Substitutions in a minibinder against a C-type lectin domain family 2 member D-like protein

The target was the C-type lectin domain family 2 member D-like protein from Scinciformata, possibly just one domain of it.

Target sequence: MRIAKSKKPHSIVLVRKPSHDVAAHRGPPCPRYWNWYEGNCYYFSKEEKDWSSSQKFCAAHNASLARIESEDMDFVMKYKGKSSYWIGLRREKGQPWKWINGDNSVLQVIGDGGNCAYLNDEGEATASSSMCNIEHLWLCRKSDASASSSVI

Starting binder sequence: EEEEEEEEGEGPGSKEFKRKREKLKNMLKKLWKKADRKGNKEKKEELEELYKEYQAFKNSGDIDPLDKLRKLAAKLQ

Structure prediction before any mutation:
């Protein structure tokens, strides 16, 4: 029987790392400064970079610019607030928008000004196109630690 | 953003250069978003060219090109 510190039901409201003792028995699902949601870790940057540099940052942390699934959108909108964020949605000129993993997107991209997409700084769950060299905050996503390690 | 200039100098690390660079970047982004929302393709193209020039000078430490670009961007408001 593993010694488990008390698991308080109200800690389920996603209070990130309420105590490192609880995390130590299973390890934290996400690195410090990343936000956990439904098996994934999200990083909301505090600095701005262009799209390629943002993706390079995410890749250096074993992540990618975020692919946002429908069930994750409410969480993303809550944490991003009113700021604009680069996401992992890009196209070749004249081609459909694709997530970084190649999947087609159901997320509407407004405008025809560029080949990279960012989440708008408004409260709507929409994206806009722009030139990929414009600097925005960025959002990374990766699987949490339990997906890469099924052990205790 | 009001600031007391604590240290003046030339170069990419000067406080005045960094402040003007940030203001110009934010102005161009705001204008870009406004043009995008209005579907104004001509303004978006003009702002693209200004943004490319901003990028050429963003690490130069030279304030004069930033001031010139700011004036050009103001004509696109």
């Amino acid at each position: 029987m593993r010694i488990a510190k008390s698991k308080k039901p109200h800690s389920i409201v996603l209070v990130r790392k309420p105590s490192h003792d609880v995390a130590a028995h299973r390890g934290p699902p996400c690195p410090r400064y990343w936000n956990w949601y439904e098996g994934n870790c999200y990083y909301f940057s505090k600095e701005e970079k262009d799209w390629s540099s943002s993706q390079k940052f995410c890749a250096a942390h074993n992540a990618s610019l975020a692919r946002i699934e429908s069930e994750d959108m409410d969480f993303v909108m809550k944490y991003k607030g009113k700021s604009s964020y680069w996401i992992g949605l890009r196209r070749e000129k004249g081609q459909p928008w694709k997530w970084i993993n190649g999947d087609n997107s159901v997320l509407q991209v407004i405008g025809d000004g560029g080949n990279c997409a960012y989440l708008n700084d408004e409260g709507e769950a929409t994206a806009s196109s722009s030139m990929c060299n414009i600097e925005h905050l960025w959002l990374c996503r990766k699987s949490d630690a339990s997906a890469s390690s099924s052990v205790i | 953003e009001e600031e007391e200039e604590e240290e003046e100098g030339e170069g990419p690390g000067s406080k005045e250069f960094k402040r003007k660079r940030e203001k110009l970047k934010n102005m161009l982004k705001k204008l870009w978003k406004k043009a995008d929302r209005k579907g104004n393709k001509e303004k978006k193209e003009e702002l693209e060219e200004l943004y490319k020039e901003y990028q050429a000078f963003k690490n130069s430490g030279d304030i004069d090109p930033l001031d010139k670009l700011r004036k050009l961007a103001a004509k696109l408001q």

All structures and effects described here were predicted by computation, and none rests on a binding measurement.

The first mutant, W32S/E48V/Y51I, had lower predicted affinity than the starting design. In that design, W32 on the binder's first helix lay against target G113, S130 and M131. On the second helix, binder E48 touched target M131, while binder Y51 rested on target I134 and hydrogen-bonded to the backbone of E135. The mutant could not be placed reliably on the target, so its contacts are unknown. Removing two aromatic rings together may have left too little surface against M131 and I134, but no single substitution can be blamed.

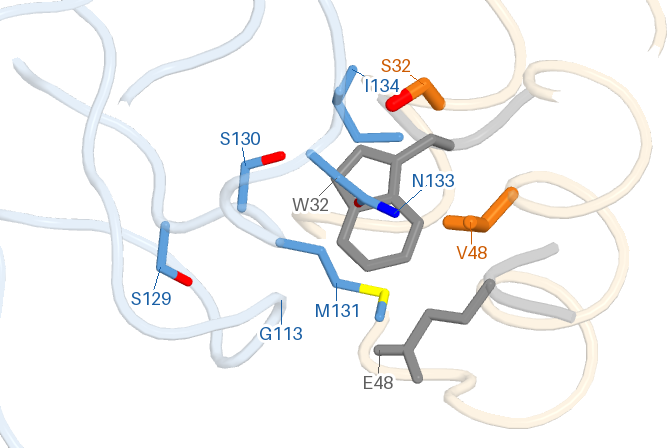
W32S and E48V near target G113, S130, M131 and I134, with old side chains in gray, new ones in orange and target residues in blue. In every panel, a dashed line is a polar contact in that particular model; the description keeps to bonds found in a majority of the models.

With K29Y/D36E/R37K, all on the first helix, predicted affinity was much lower. Binder K29 had formed a salt bridge with target E48, lain along I134 and donated a hydrogen bond to the backbone of E135. Binder R37 had paired with target E122, and binder D36 had only grazed target I110, G111, D112 and S129. No dependable bound structure emerged. Loss of the lysine is a plausible cause, since tyrosine cannot supply its charge, although the other two substitutions may have contributed.

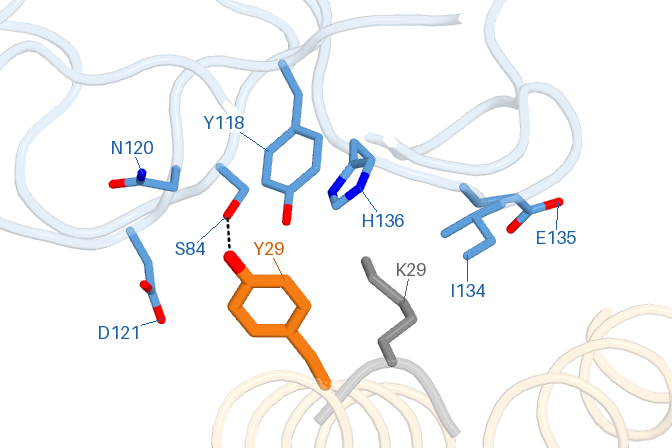
K29Y with nearby target residues, including I134, E135 and H136.

D36N on its own lowered predicted affinity. The neutral amide gained a hydrogen bond to the backbone of target G113, where the aspartate had made only marginal contact. Elsewhere, binder K33 settled against target Y118 and binder K44 hydrogen-bonded to the backbone of target D112. These contacts look favorable and do not explain the decline. The starting design remained the current lead.

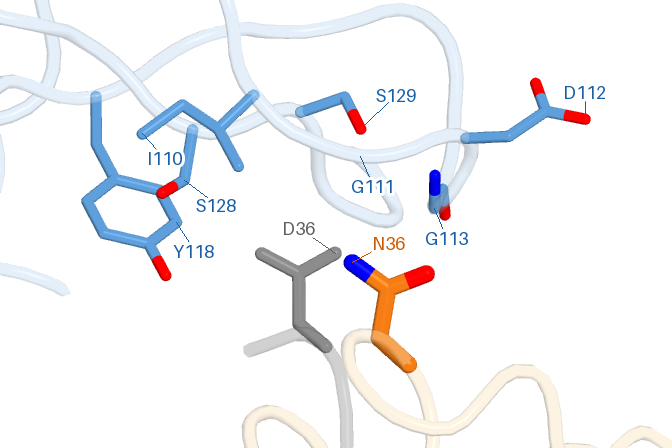
D36N beside target I110, G111, D112, G113 and S129.

The single substitution K29R gave far lower predicted affinity. Although arginine kept the positive charge, the mutant had no trustworthy placement on the target. The site therefore appeared to need more than charge. Lysine's slim chain and compact ammonium tip could serve target I134, E48 and the E135 backbone at once, and the broad, flat guanidinium group of arginine probably could not meet the same geometry.

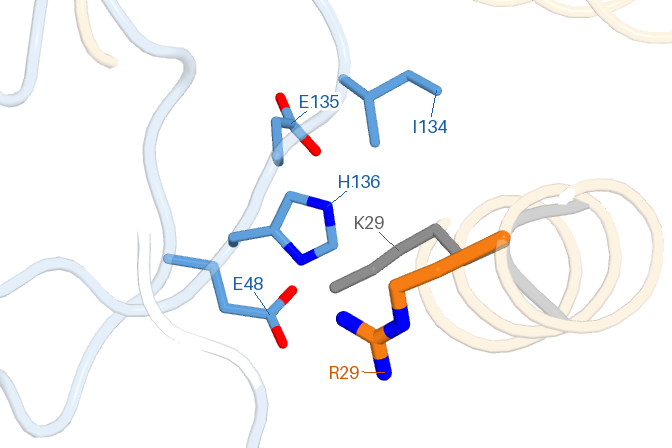
K29R, laid onto the earlier design's pose, with target E48, I134, E135 and H136.

E49A left predicted affinity about the same. Neither the glutamate nor the alanine at this second-helix position made lasting contact with the target, which fits the lack of effect. The substitution was not kept.

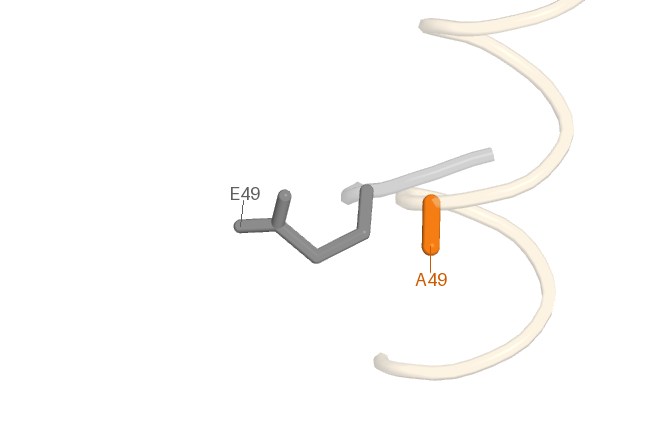
E49A, with no target residue close enough to be drawn.

For K33H/D36N, predicted affinity was higher than for the starting design. Binder K33 had formed a salt bridge with target D121. The histidine instead leaned on target Y118 and hydrogen-bonded to Y118 and S130. Binder N36 now fitted against target G111 and G113, with hydrogen bonds to the backbones of D112, G113 and S129 and to the S129 side chain.

An amide can both donate and accept hydrogen bonds, which suits a glycine-rich loop with exposed backbone, and it brings no negative charge toward target D112. Yet D36N alone had been unfavorable, so the histidine made the difference in that background, perhaps by letting the helix sit where N36 could engage the loop fully. K33H was never tested alone. The double mutant became the current lead.

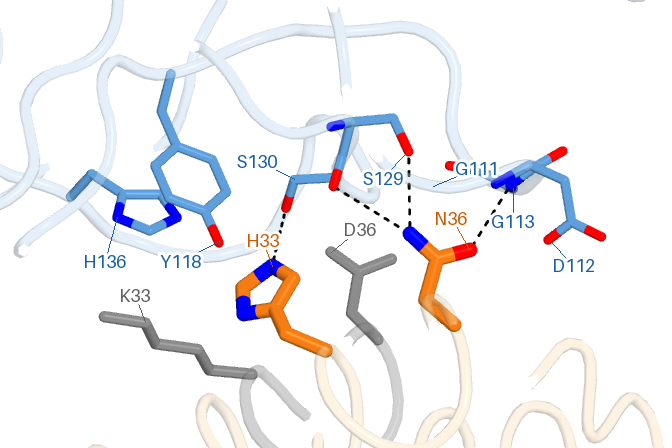
K33H and D36N with target G111, D112, G113, Y118, S129 and S130.

K44R, on the second helix, raised predicted affinity. In the current lead, binder K44 formed a salt bridge with target D112, and arginine made the same pairing. The type of contact thus does not account for the gain, though arginine's longer reach and ability to meet both carboxylate oxygens may have helped. The same exchange that was costly at position 29 was useful here, and R44 was carried forward.

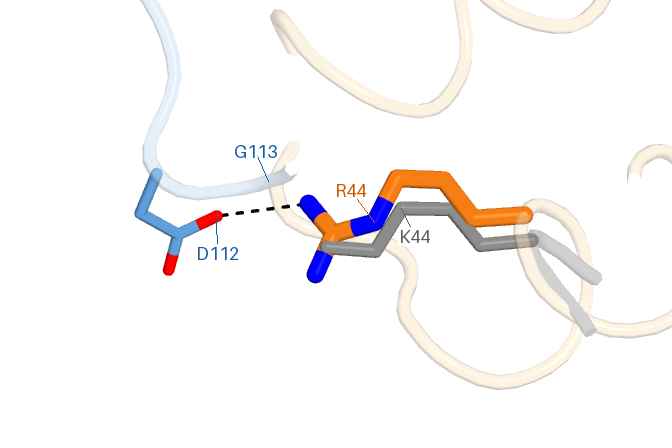
K44R next to target D112 and G113.

Predicted affinity was higher again with R37A/K52E/Q55L. By this stage binder R37 only brushed target I110, and the alanine made no persistent contact. Binder K52 had been clear of the target, whereas the glutamate came just within reach of target N133. Binder Q55 had hydrogen-bonded to the side chain and backbone of N133, and leucine replaced those bonds with nonpolar contact against the same residue. Binder Y51 also gained a hydrogen bond to target E135. The glutamine's hydrogen bonds were evidently dispensable in this combination, but the gain cannot be assigned to any one substitution. All three entered the current lead.

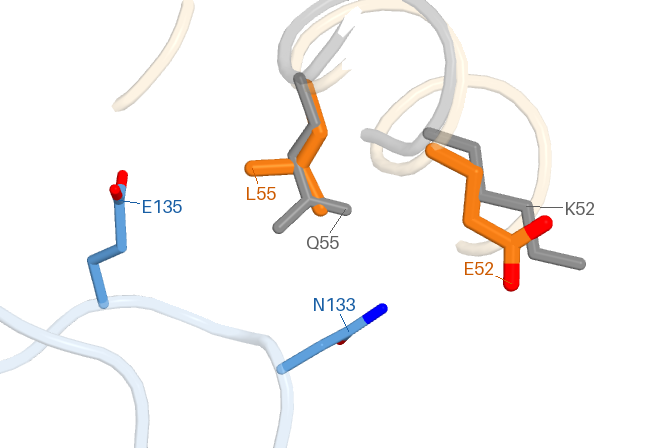
Q55L and K52E near target N133 and E135.

K29G/W32L/R44A caused a large drop in predicted affinity. It removed the salt bridges from binder K29 to target E48 and from binder R44 to target D112, and it shrank W32, which had covered target G113, S130, M131 and I134. Glycine also tends to destabilize a helix. No bound arrangement could be assigned with confidence. Given the sensitivity of position 29, K29G might have been enough to cause the drop, so the mutant said little about leucine at 32.

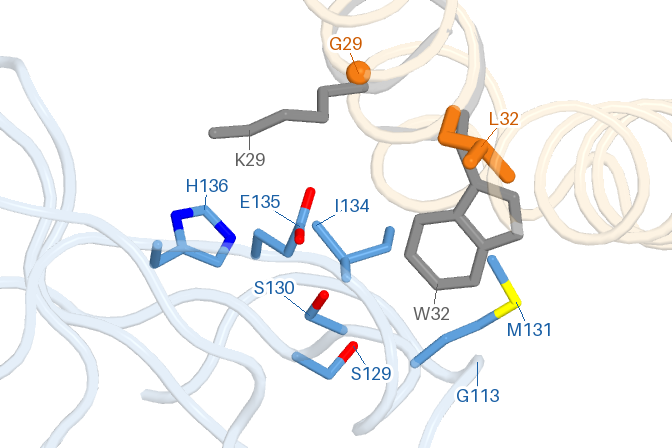
W32L and K29G, laid onto the earlier design's pose, near target G113, S130, M131, I134 and E135.

Much lower predicted affinity followed K25M/K29H/K58L. Binder K25 and K29 had both paired with target E48, and K25 also lay against target E135. From the second helix, binder K58 had formed a salt bridge with E135. The replacements are all largely uncharged, and the mutant's position on the target was uncertain. The likely reading is that these two glutamates need positive partners, although the share of each lysine was not resolved.

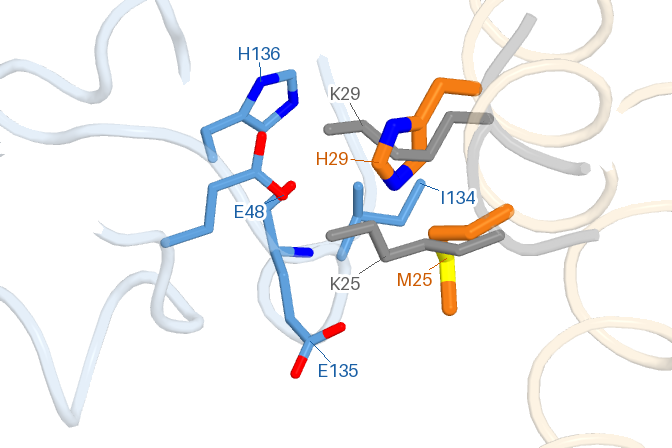
K29H and K25M, laid onto the earlier design's pose, with target E48, I134, E135 and H136.

The charge reversal K25D made predicted affinity far lower. Where lysine had bridged to target E48 and touched E135, aspartate put a negative charge close to E48. Binder H33 lost its packing against target Y118, and binder Y51 lost a hydrogen bond to E135. Y51 gained contact with target M131 and binder E22 no longer sat near target E48, but these changes did not compensate. Trading attraction for repulsion probably drove the loss and shifted the wider interface.

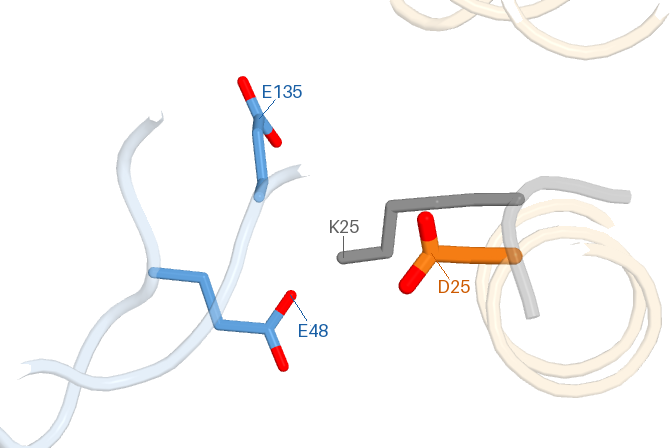
K25D facing target E48 and E135.

W32I produced higher predicted affinity. Of the tryptophan's contacts with target G113, S130, M131 and I134, isoleucine retained only the one with I134. Binder N36 gained a hydrogen bond to the backbone of target I110, while H33 ceased to pack against Y118. A smaller hydrophobic side chain may have let N36 settle further into the target loop. The earlier serine and leucine at 32 had come with other substitutions, so they had not shown that tryptophan was required. This mutant became the current lead.

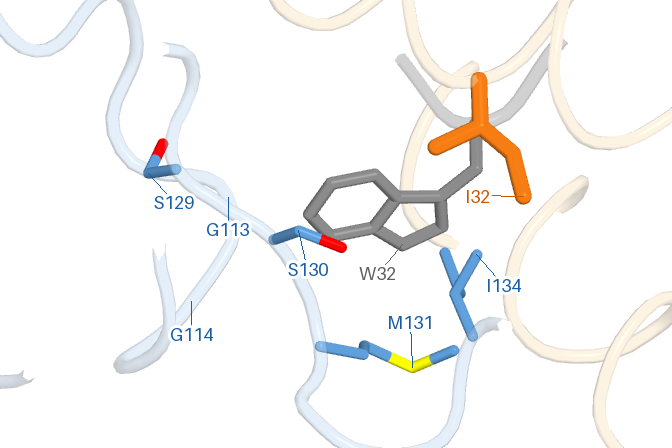
W32I with target G113, S130, M131 and I134.

With K25A/Y51L/Y54F, predicted affinity fell sharply. Alanine removed the salt bridge from binder K25 to target E48. Leucine and phenylalanine removed the hydroxyl groups through which binder Y51 and Y54 had hydrogen-bonded to target E135, and Y51's ring had also rested on I134. The prediction did not settle on a credible complex. All three original residues had touched E135, so stripping its partners together may have been the problem, but their separate effects are unknown.

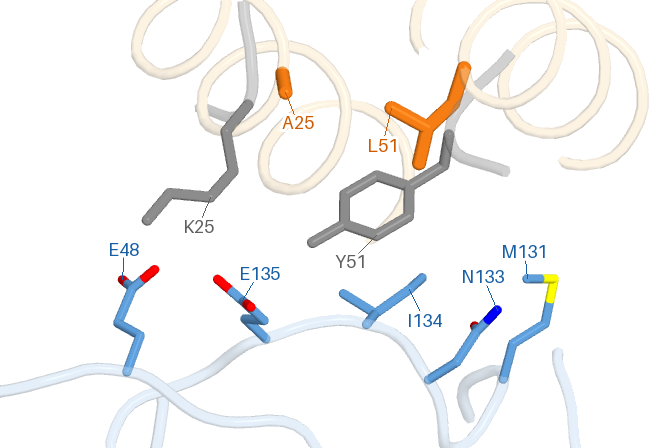
Y51L and K25A near target E48, M131, I134 and E135.

L55E made no clear difference to predicted affinity. The leucine had lain against target N133, whereas the glutamate brought a like charge near target E135. Binder Y51 and Y54 lost hydrogen bonds to E135, while binder K25 gained a salt bridge to it. These changes may have offset one another, and the result suggested that leucine was not essential. The current lead kept L55.

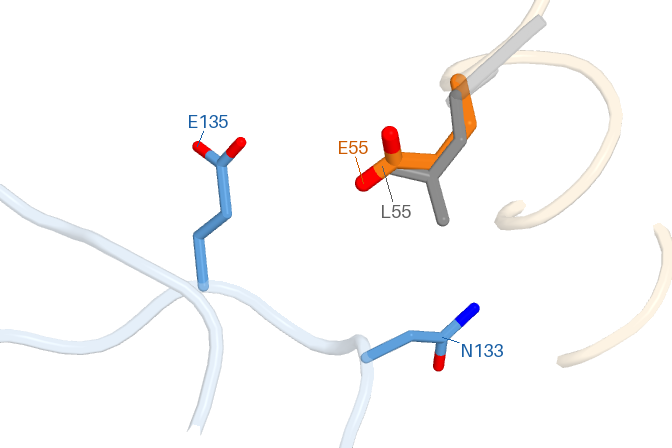
L55E beside target N133 and E135.

Predicted affinity was essentially unchanged by E6S/E49A/Q77A. Binder positions 6 and 77 lie in loops and 49 lies on the second helix, and none engaged the target steadily before or after. The salt bridge between binder R44 and target D112 disappeared without an evident penalty. These substitutions were not adopted.

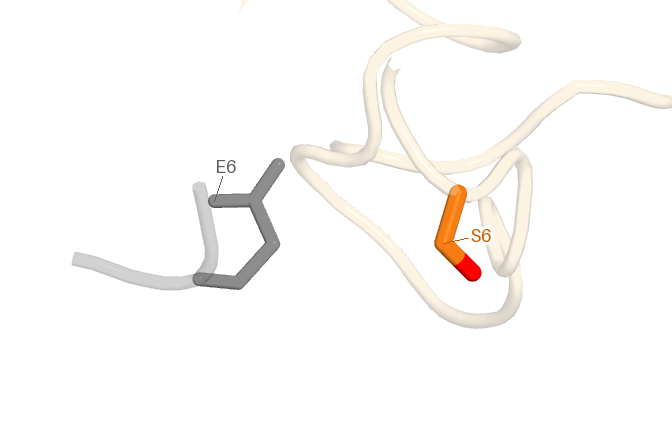
E6S, with the old binder laid onto the new pose and no target residue close enough to be drawn.

A37E gave about the same predicted affinity as the current lead. Alanine and glutamate alike only skimmed target I110, consistent with a position at the edge of the interface. Binder R44 exchanged its salt bridge with target D112 for a hydrogen bond to that residue's backbone, again suggesting that the exact pairing there could vary. A37 was retained.

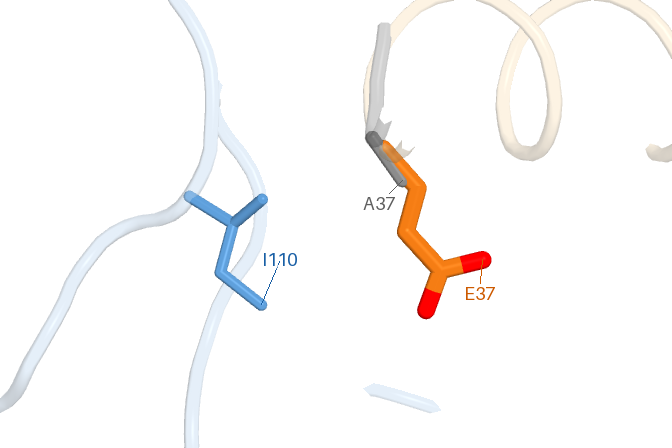
A37E near target I110.

The best design overall carried W32I/K33H/D36N/R37A/K44R/K52E/Q55L. Its predicted affinity was much higher than that of the starting design, and its interface was modelled with confidence.

Final binder sequence: EEEEEEEEGEGPGSKEFKRKREKLKNMLKKLIHKANAKGNKEKREELEELYEEYLAFKNSGDIDPLDKLRKLAAKLQ

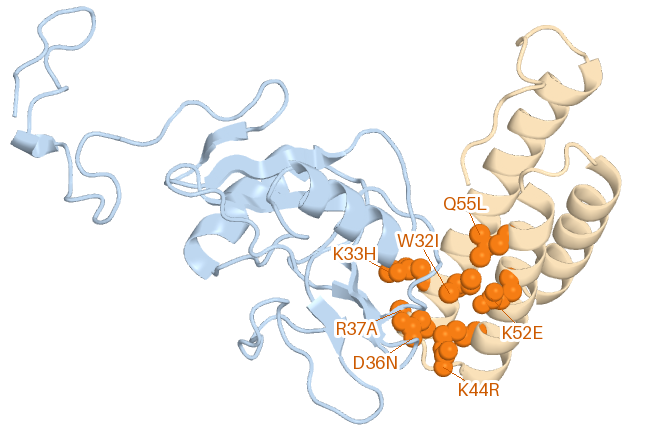
The whole final complex, with the target in pale blue, the binder in pale orange and side chains that differ from the start as orange spheres.

The predictions favored a binder that meets target E48 and E135 with positive charge. Lysine at binder position 29 was the clearest requirement: it bridged to target E48, lay against I134 and H136, and bonded to the E135 backbone, and every mutant that replaced it, even with arginine, had far lower predicted affinity. Lysine was also favored at 25. Binder Y51, Y54 and K58 completed the contacts around target E135 and are worth keeping, though they were only changed in combinations.

Against target I134, the predictions preferred isoleucine to tryptophan at binder position 32. For the target's I110 to G113 loop and S129, they favored asparagine at 36 together with histidine at 33, which hydrogen-bonded to target Y118, and they preferred arginine to lysine at 44, beside D112. Near target N133, binder E52 supplied a hydrogen bond in the final model and L55 a nonpolar contact, though position 55 also accepted glutamate. Binder positions 6, 37, 49 and 77 tolerated the changes tried. The predictions argued against replacing K29, placing an acid at 25, introducing N36 without H33, or removing several partners of target E48 and E135 at once.